# Tuning a minibinder against RimM, mutation by mutation

The starting design is a 68-residue helical minibinder that lays its second helix across a largely hydrophobic patch of the ribosome maturation factor RimM from Fundidesulfovibrio.

Target sequence: MAAKDMVVIGEVVKPHGIRGEFSVENHADSPSLYAPGGKLWLRPAKGADRVVEILTSRPHQGRMLLTIKGVADRDAAEALRGCQVLVRAEDLPELDDDEIYLHEIVGFDVVLPGGEPVGVLEGFMDLPGQDVWVIRGEGGREILLPATEETVPEIDATARRIVIDPPQGLLELSQPGE

Starting binder: GEEEIEEFFKEMEYPLSEFYEKSMELFLKGLLIARRLKREALKDPEKFEEIREKMERLLEEYKEILKQ

Predicted starting complex, target first:
Amino acid sequence: MAAKDMVVIGEVVKPHGIRGEFSVENHADSPSLYAPGGKLWLRPAKGADRVVEILTSRPHQGRMLLTIKGVADRDAAEALRGCQVLVRAEDLPELDDDEIYLHEIVGFDVVLPGGEPVGVLEGFMDLPGQDVWVIRGEGGREILLPATEETVPEIDATARRIVIDPPQGLLELSQPGE
Amino acid sequence: GEEEIEEFFKEMEYPLSEFYEKSMELFLKGLLIARRLKREALKDPEKFEEIREKMERLLEEYKEILKQ
Repeated sequence: MAAKDMVVIGEVVKPHGIRGEFSVENHADSPSLYAPGGKLWLRPAKGADRVVEILTSRPHQGRMLLTIKGVADRDAAEALRGCQVLVRAEDLPELDDDEIYLHEIVGFDVVLPGGEPVGVLEGFMDLPGQDVWVIRGEGGREILLPATEETVPEIDATARRIVIDPPQGLLELSQPGE
Repeated sequence: GEEEIEEFFKEMEYPLSEFYEKSMELFLKGLLIARRLKREALKDPEKFEEIREKMERLLEEYKEILKQ
């Protein structure tokens, strides 16, 4: 019933320290979602979502460091590794229709507008002034795409497919041996 | 070793990003080369000094190309 009301905003990466603090890869770019006193849902690889209360949060090296009620030592924090972090959709700041959570699209097939395959989305580089997508193409070649509304016109979550419209010449830069 | 290599290449992202305003092609080529050189240094740390020199020379060459 409520599964469509939940939005993944991050993933638990690892424990931090010995007092139950853990790091979260934050995909939502909204630190207010991690405010002390708020609630999060943790989704393990198997099993039911678990609602938790945030006790402390702080940014650290591009991630968030959290403690939650009932998790006070490293072993308890270690048990959370790999859990997805979710909030209710009603608790999000309003997202524009063109906004997406980037970790959800890693692994999607990448094609040109006519359907010609390019590769698979492997990851991202967050550079000064630029978002660059890393696409793994045929033969293991690496394609770096500055991501904009113009270069990424469509993302189809149902088909797990991304349509890109790269600037002329970009794909040729990525040939092996260059 | 490995921490030094990671830090060096992270620091190279800034000068490479400055090329974007003048030439997206040089920016992307520089990034591709830097990522390849980083992988080589992580696989063979004994070559890190040679790889560092290659990366620094690349940046100087790009600066020369972009002068009026």

On helix 2, binder F27, L28, L31 and L32 cover a surface that includes target M125, L127, V132, L144, P146, L170 and L173. Binder R35 and R39 form salt bridges with target E142, while E13, S17 and Y20 on helix 1 rest against the target loop from L127 to Q130.

Every structure and effect on binding here is a computational call, not a measurement. Each mutant is compared with the parent sequence, meaning the best design so far.

## Y14L/L32Q/R35E

Swapping in Y14L/L32Q/R35E is predicted to leave a much weaker binder. In the parent sequence, Y14 only grazes target P128, but L32 and R35 both lie against target E142 and L144. Glutamine makes a hydrophobic contact polar, and glutamate puts a negative charge beside E142. Either could explain why the mutant has no reliable docked position.

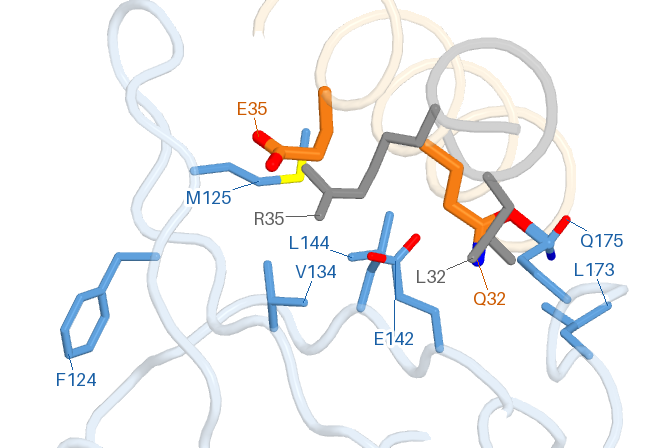
L32Q and R35E near target M125, E142 and L144, with old side chains in gray, new ones in orange and target residues in blue. These views use one predicted model apiece and draw its polar contacts as dashes; only those that persist from model to model count as bonds in the text.

## M24K/L32P

With M24K/L32P, predicted affinity worsens sharply, and the binder cannot be placed with confidence. Proline lacks the backbone NH that a helix needs, so it probably distorts helix 2 where L32 met target E142 and L144. M24K also brings a charge toward target P146 and P167, which methionine only brushed.

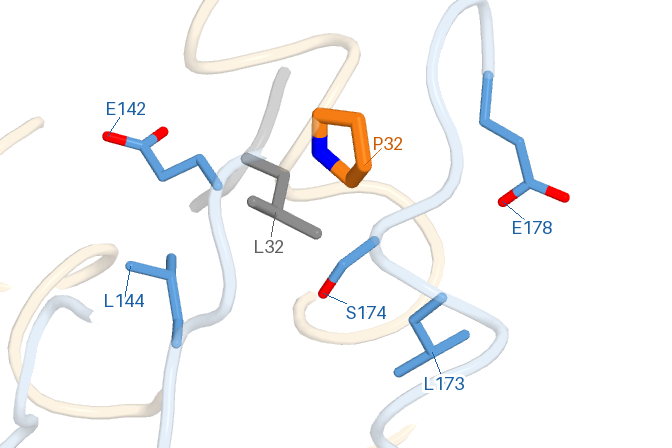
L32P laid onto the parent's pose, near target E142, L144 and L173.

## L31M/R35I

L31M/R35I greatly weakens modelled binding, leaving no dependable pose. Binder L31 had sat against target M125, L127 and L144, and methionine is at least still hydrophobic. Isoleucine cannot replace R35's salt bridge to target E142, making it the likelier culprit, though the two mutations are not separated.

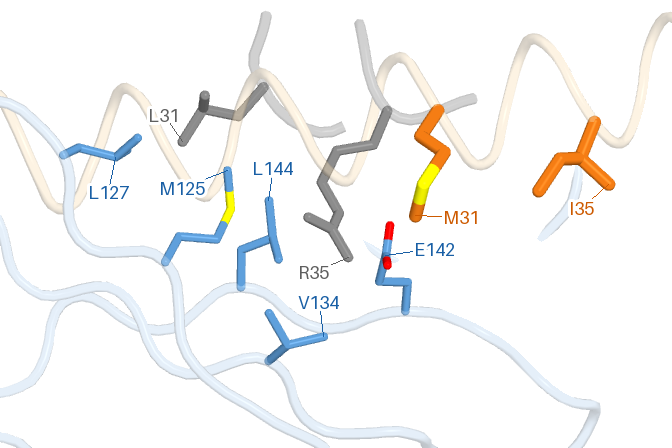
L31M and R35I laid onto the parent's pose, near target M125, L127, E142 and L144.

## L32F/R36L

Consider L32F/R36L: expected affinity falls far below that of the parent sequence. No convincing complex emerges. Phenylalanine may be too bulky for leucine's place against target E142 and L144, and R36L removes the side chain that hydrogen-bonded to the backbone of target E178.

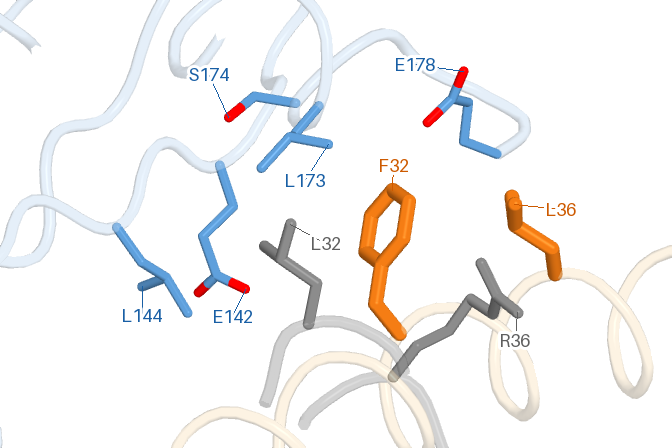
L32F and R36L laid onto the parent's pose, near target E142, L144 and E178.

## E25L/K29E

The computed effect of E25L/K29E is better target engagement. Binder E25 lay against target L173, whereas L25 meets G169 and L170, plausibly a better match for this nonpolar area. E29 touches target L173 more lightly than K29 did, and binder M24 now settles onto target P146. The leucine is the more obvious explanation, but it is not tested alone. Both mutations carry forward.

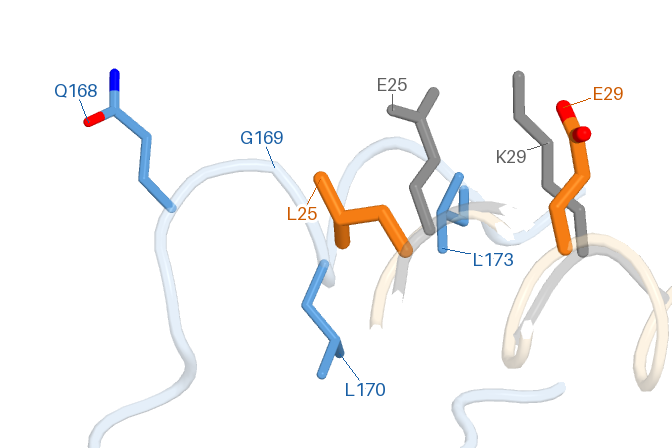
E25L and K29E beside target G169, L170 and L173.

## E13S/M24I

Given E13S/M24I, predicted binding drops. In the parent sequence, E13 leans on target L127 and M24 on target P146 and P167. Both replacements have shorter reach and might give up some packing, but the mutant's placement is too uncertain to say which matters.

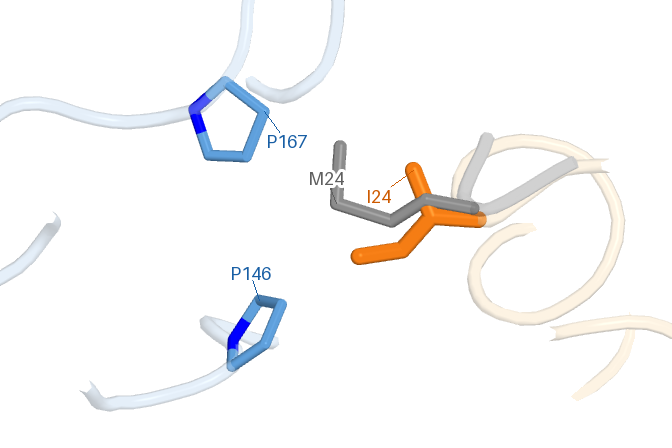
M24I beside target P146 and P167.

## E4P/E7R/L28I

Introducing E4P/E7R/L28I gives a weaker binder in the prediction. The contacts don't explain it: I28 meets target L144, P146, L170 and L173 just as leucine did, and binder E29 gains contact with L173. Binder positions 4 and 7 stay off the target, although proline might unsettle the start of helix 1.

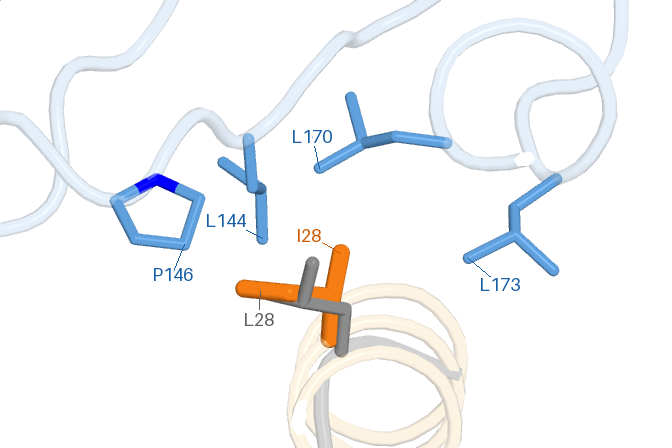
L28I among target L144, P146, L170 and L173.

## E7R/L28I/D44N

With E7R/L28I/D44N, computed affinity improves, and this becomes the parent sequence. Binder I28 keeps target L144, P146 and L173 but not L170. Binder E29 gains contact with L173, S17 loses target P128, and neither R7 nor N44 steadily touches the target.

These shifts offer no clear reason for the gain. The previous mutant also had E7R/L28I, so the difference between the two lies in omitting E4P, adding the loop mutation D44N, or both.

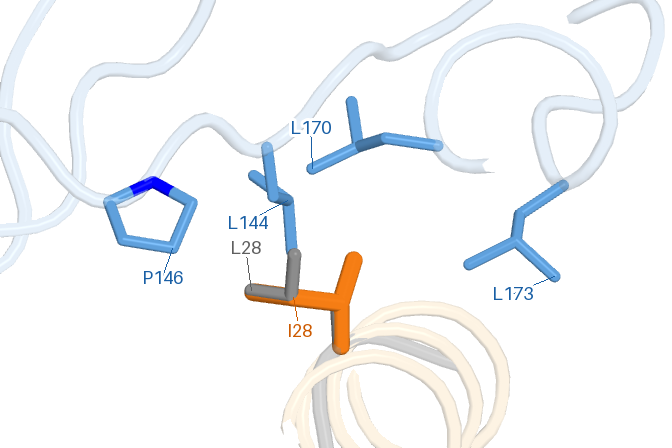
L28I near target L144, P146, L170 and L173, with the old binder laid onto the new pose.

## E13D/E29I/L31D

E13D/E29I/L31D severely weakens predicted binding, and no trustworthy pose remains. L31D is the natural suspect, since it would bury a carboxylate among target M125, L127 and L144. The other mutations alter side chains that touched target L127 (binder E13) and L173 (binder E29), so they may contribute.

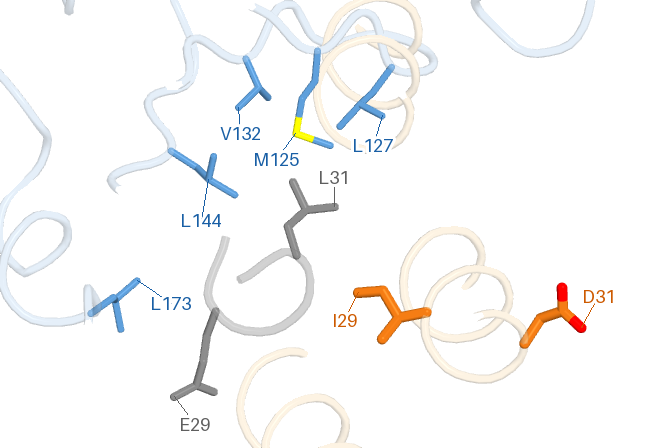
L31D and E29I laid onto the parent's pose, near target M125, L127, L144 and L173.

## M24Q/I28S/R35A

Take M24Q/I28S/R35A: modelled affinity is greatly lowered, with no well-defined docking. Glutamine adds polarity beside target P146 and P167, serine cannot cover target L144, P146 and L173 as isoleucine did, and alanine gives up a salt bridge to target E142. Packing and charge pairing probably suffer together.

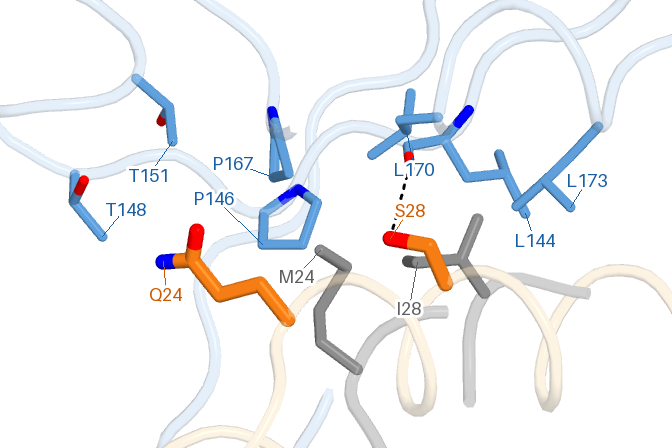
I28S and M24Q near target L144, P146, P167 and L173.

## P15K/M24I

The predicted effect of P15K/M24I is improved engagement, and both mutations join the parent sequence. New packing at these positions doesn't explain it: I24 only skims target P146 and P167, where methionine made fuller contact, and binder position 15 stays off the target. Replacing proline may instead steady helix 1. M24I also appeared in a weaker mutant, so it cannot be called helpful by itself.

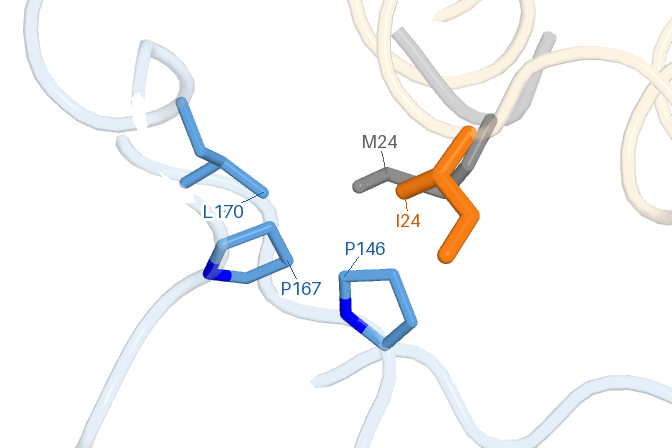
M24I near target P146, P167 and L170.

## E3K/L32W

Swapping in E3K/L32W is expected to leave a weaker binder. Binder position 3 has no lasting target contact. L32 lay against target E142, L144 and L173, while W32 hydrogen-bonds to the E142 backbone and rests on target S174 and P176. Binder L31 also loses target L144. The large ring seems to trade central packing for peripheral contacts.

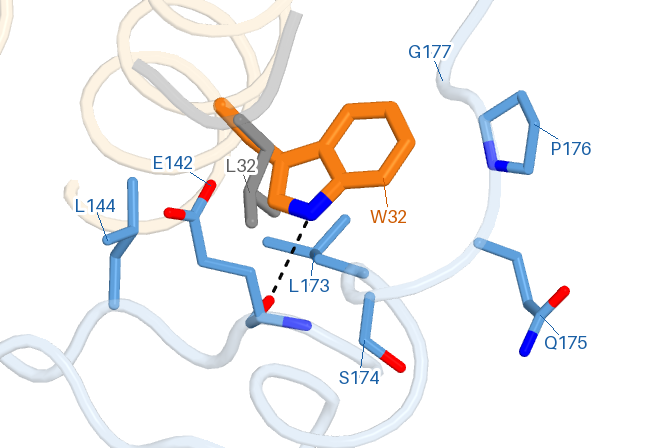
L32W among target E142, L144, L173, S174 and P176.

## L16F/I33E/K38E

With L16F/I33E/K38E, computed affinity worsens. None of these positions holds a target contact before or after, yet binder I28 loses target L170. The effect is presumably indirect, through the binder's own helix packing or its more negative charge.

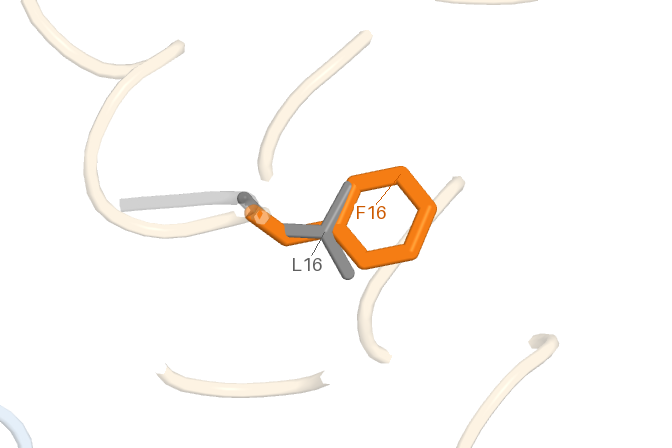
L16F, with no target residue close enough to be drawn.

## E13S/Y62K

E13S/Y62K weakens modelled binding. E13 lies against target M125 in this parent sequence, whereas serine scarcely reaches M125 and L127. Both mutants containing E13S fare worse, hinting that length matters here. However, Y62K on helix 3, off the interface, could disturb the binder's fold.

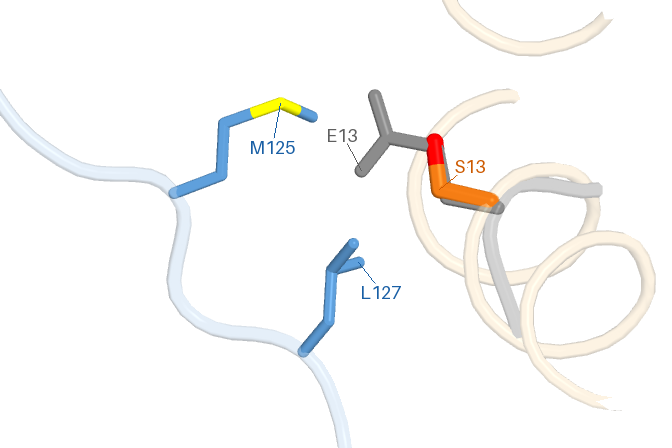
E13S beside target M125 and L127.

## I24M/I28L/L58F

Consider I24M/I28L/L58F: predicted affinity is sharply lowered, and the pose becomes unreliable. Binder I24 skimmed target P146 and P167, and I28 covered target L144, P146, L170 and L173. Methionine and leucine docked at these sites in earlier designs, so suspicion falls on L58F, which might crowd the binder's fold from helix 3. The reversions could also behave differently in this background.

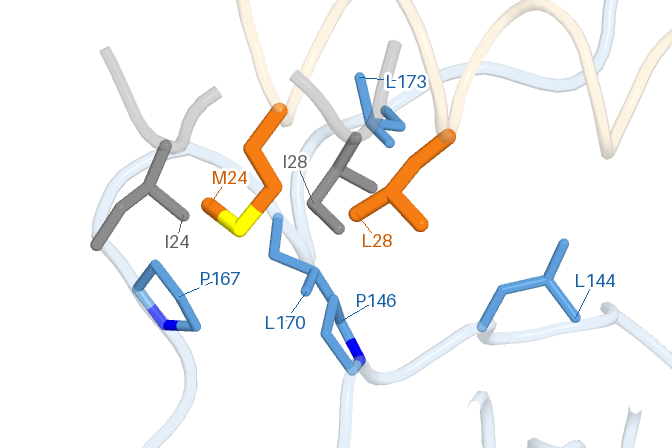
I28L and I24M near target L144, P146, P167, L170 and L173.

## The best design and what RimM wants

The best design carries E7R/P15K/M24I/E25L/L28I/K29E/D44N. It is predicted to bind far better than the start, with a confidently modelled interface.

Final binder: GEEEIERFFKEMEYKLSEFYEKSILLFIEGLLIARRLKREALKNPEKFEEIREKMERLLEEYKEILKQ

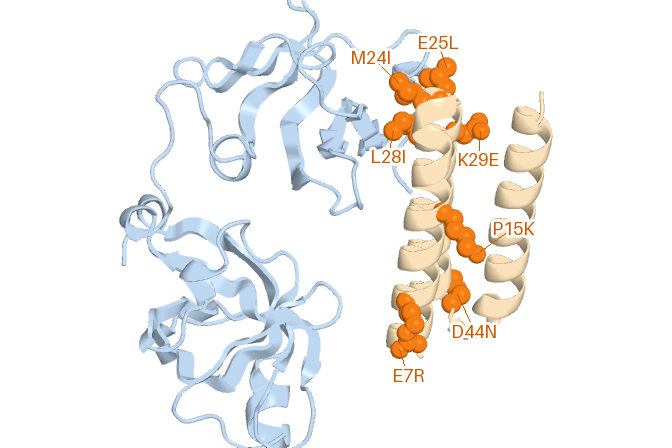
The whole final complex, with the target in pale blue, the binder in pale orange and side chains that differ from the start as orange spheres.

The predictions favor a hydrophobic face on helix 2. Binder L25 meets target G169 and L170, F27 and L31 cover the area around target L127 and V132, and I28 and L32 span target L144 and L173. Medium-sized aliphatic side chains suit positions 25, 28, 31 and 32. Beside them, the favored designs keep R35 and R39 paired with target E142, while binder E13, Y14 and Y20 support the target loop from M125 to Q130.

The predictions disfavor mutants with a small polar residue at binder position 28, a charge at 31, a polar residue, aromatic ring or proline at 32, a shorter side chain at 13, or a replacement for R35. Helical prolines and changes that might disturb the fold also deserve caution, even away from the interface. Because every mutant combines mutations, these are inferred preferences rather than isolated effects.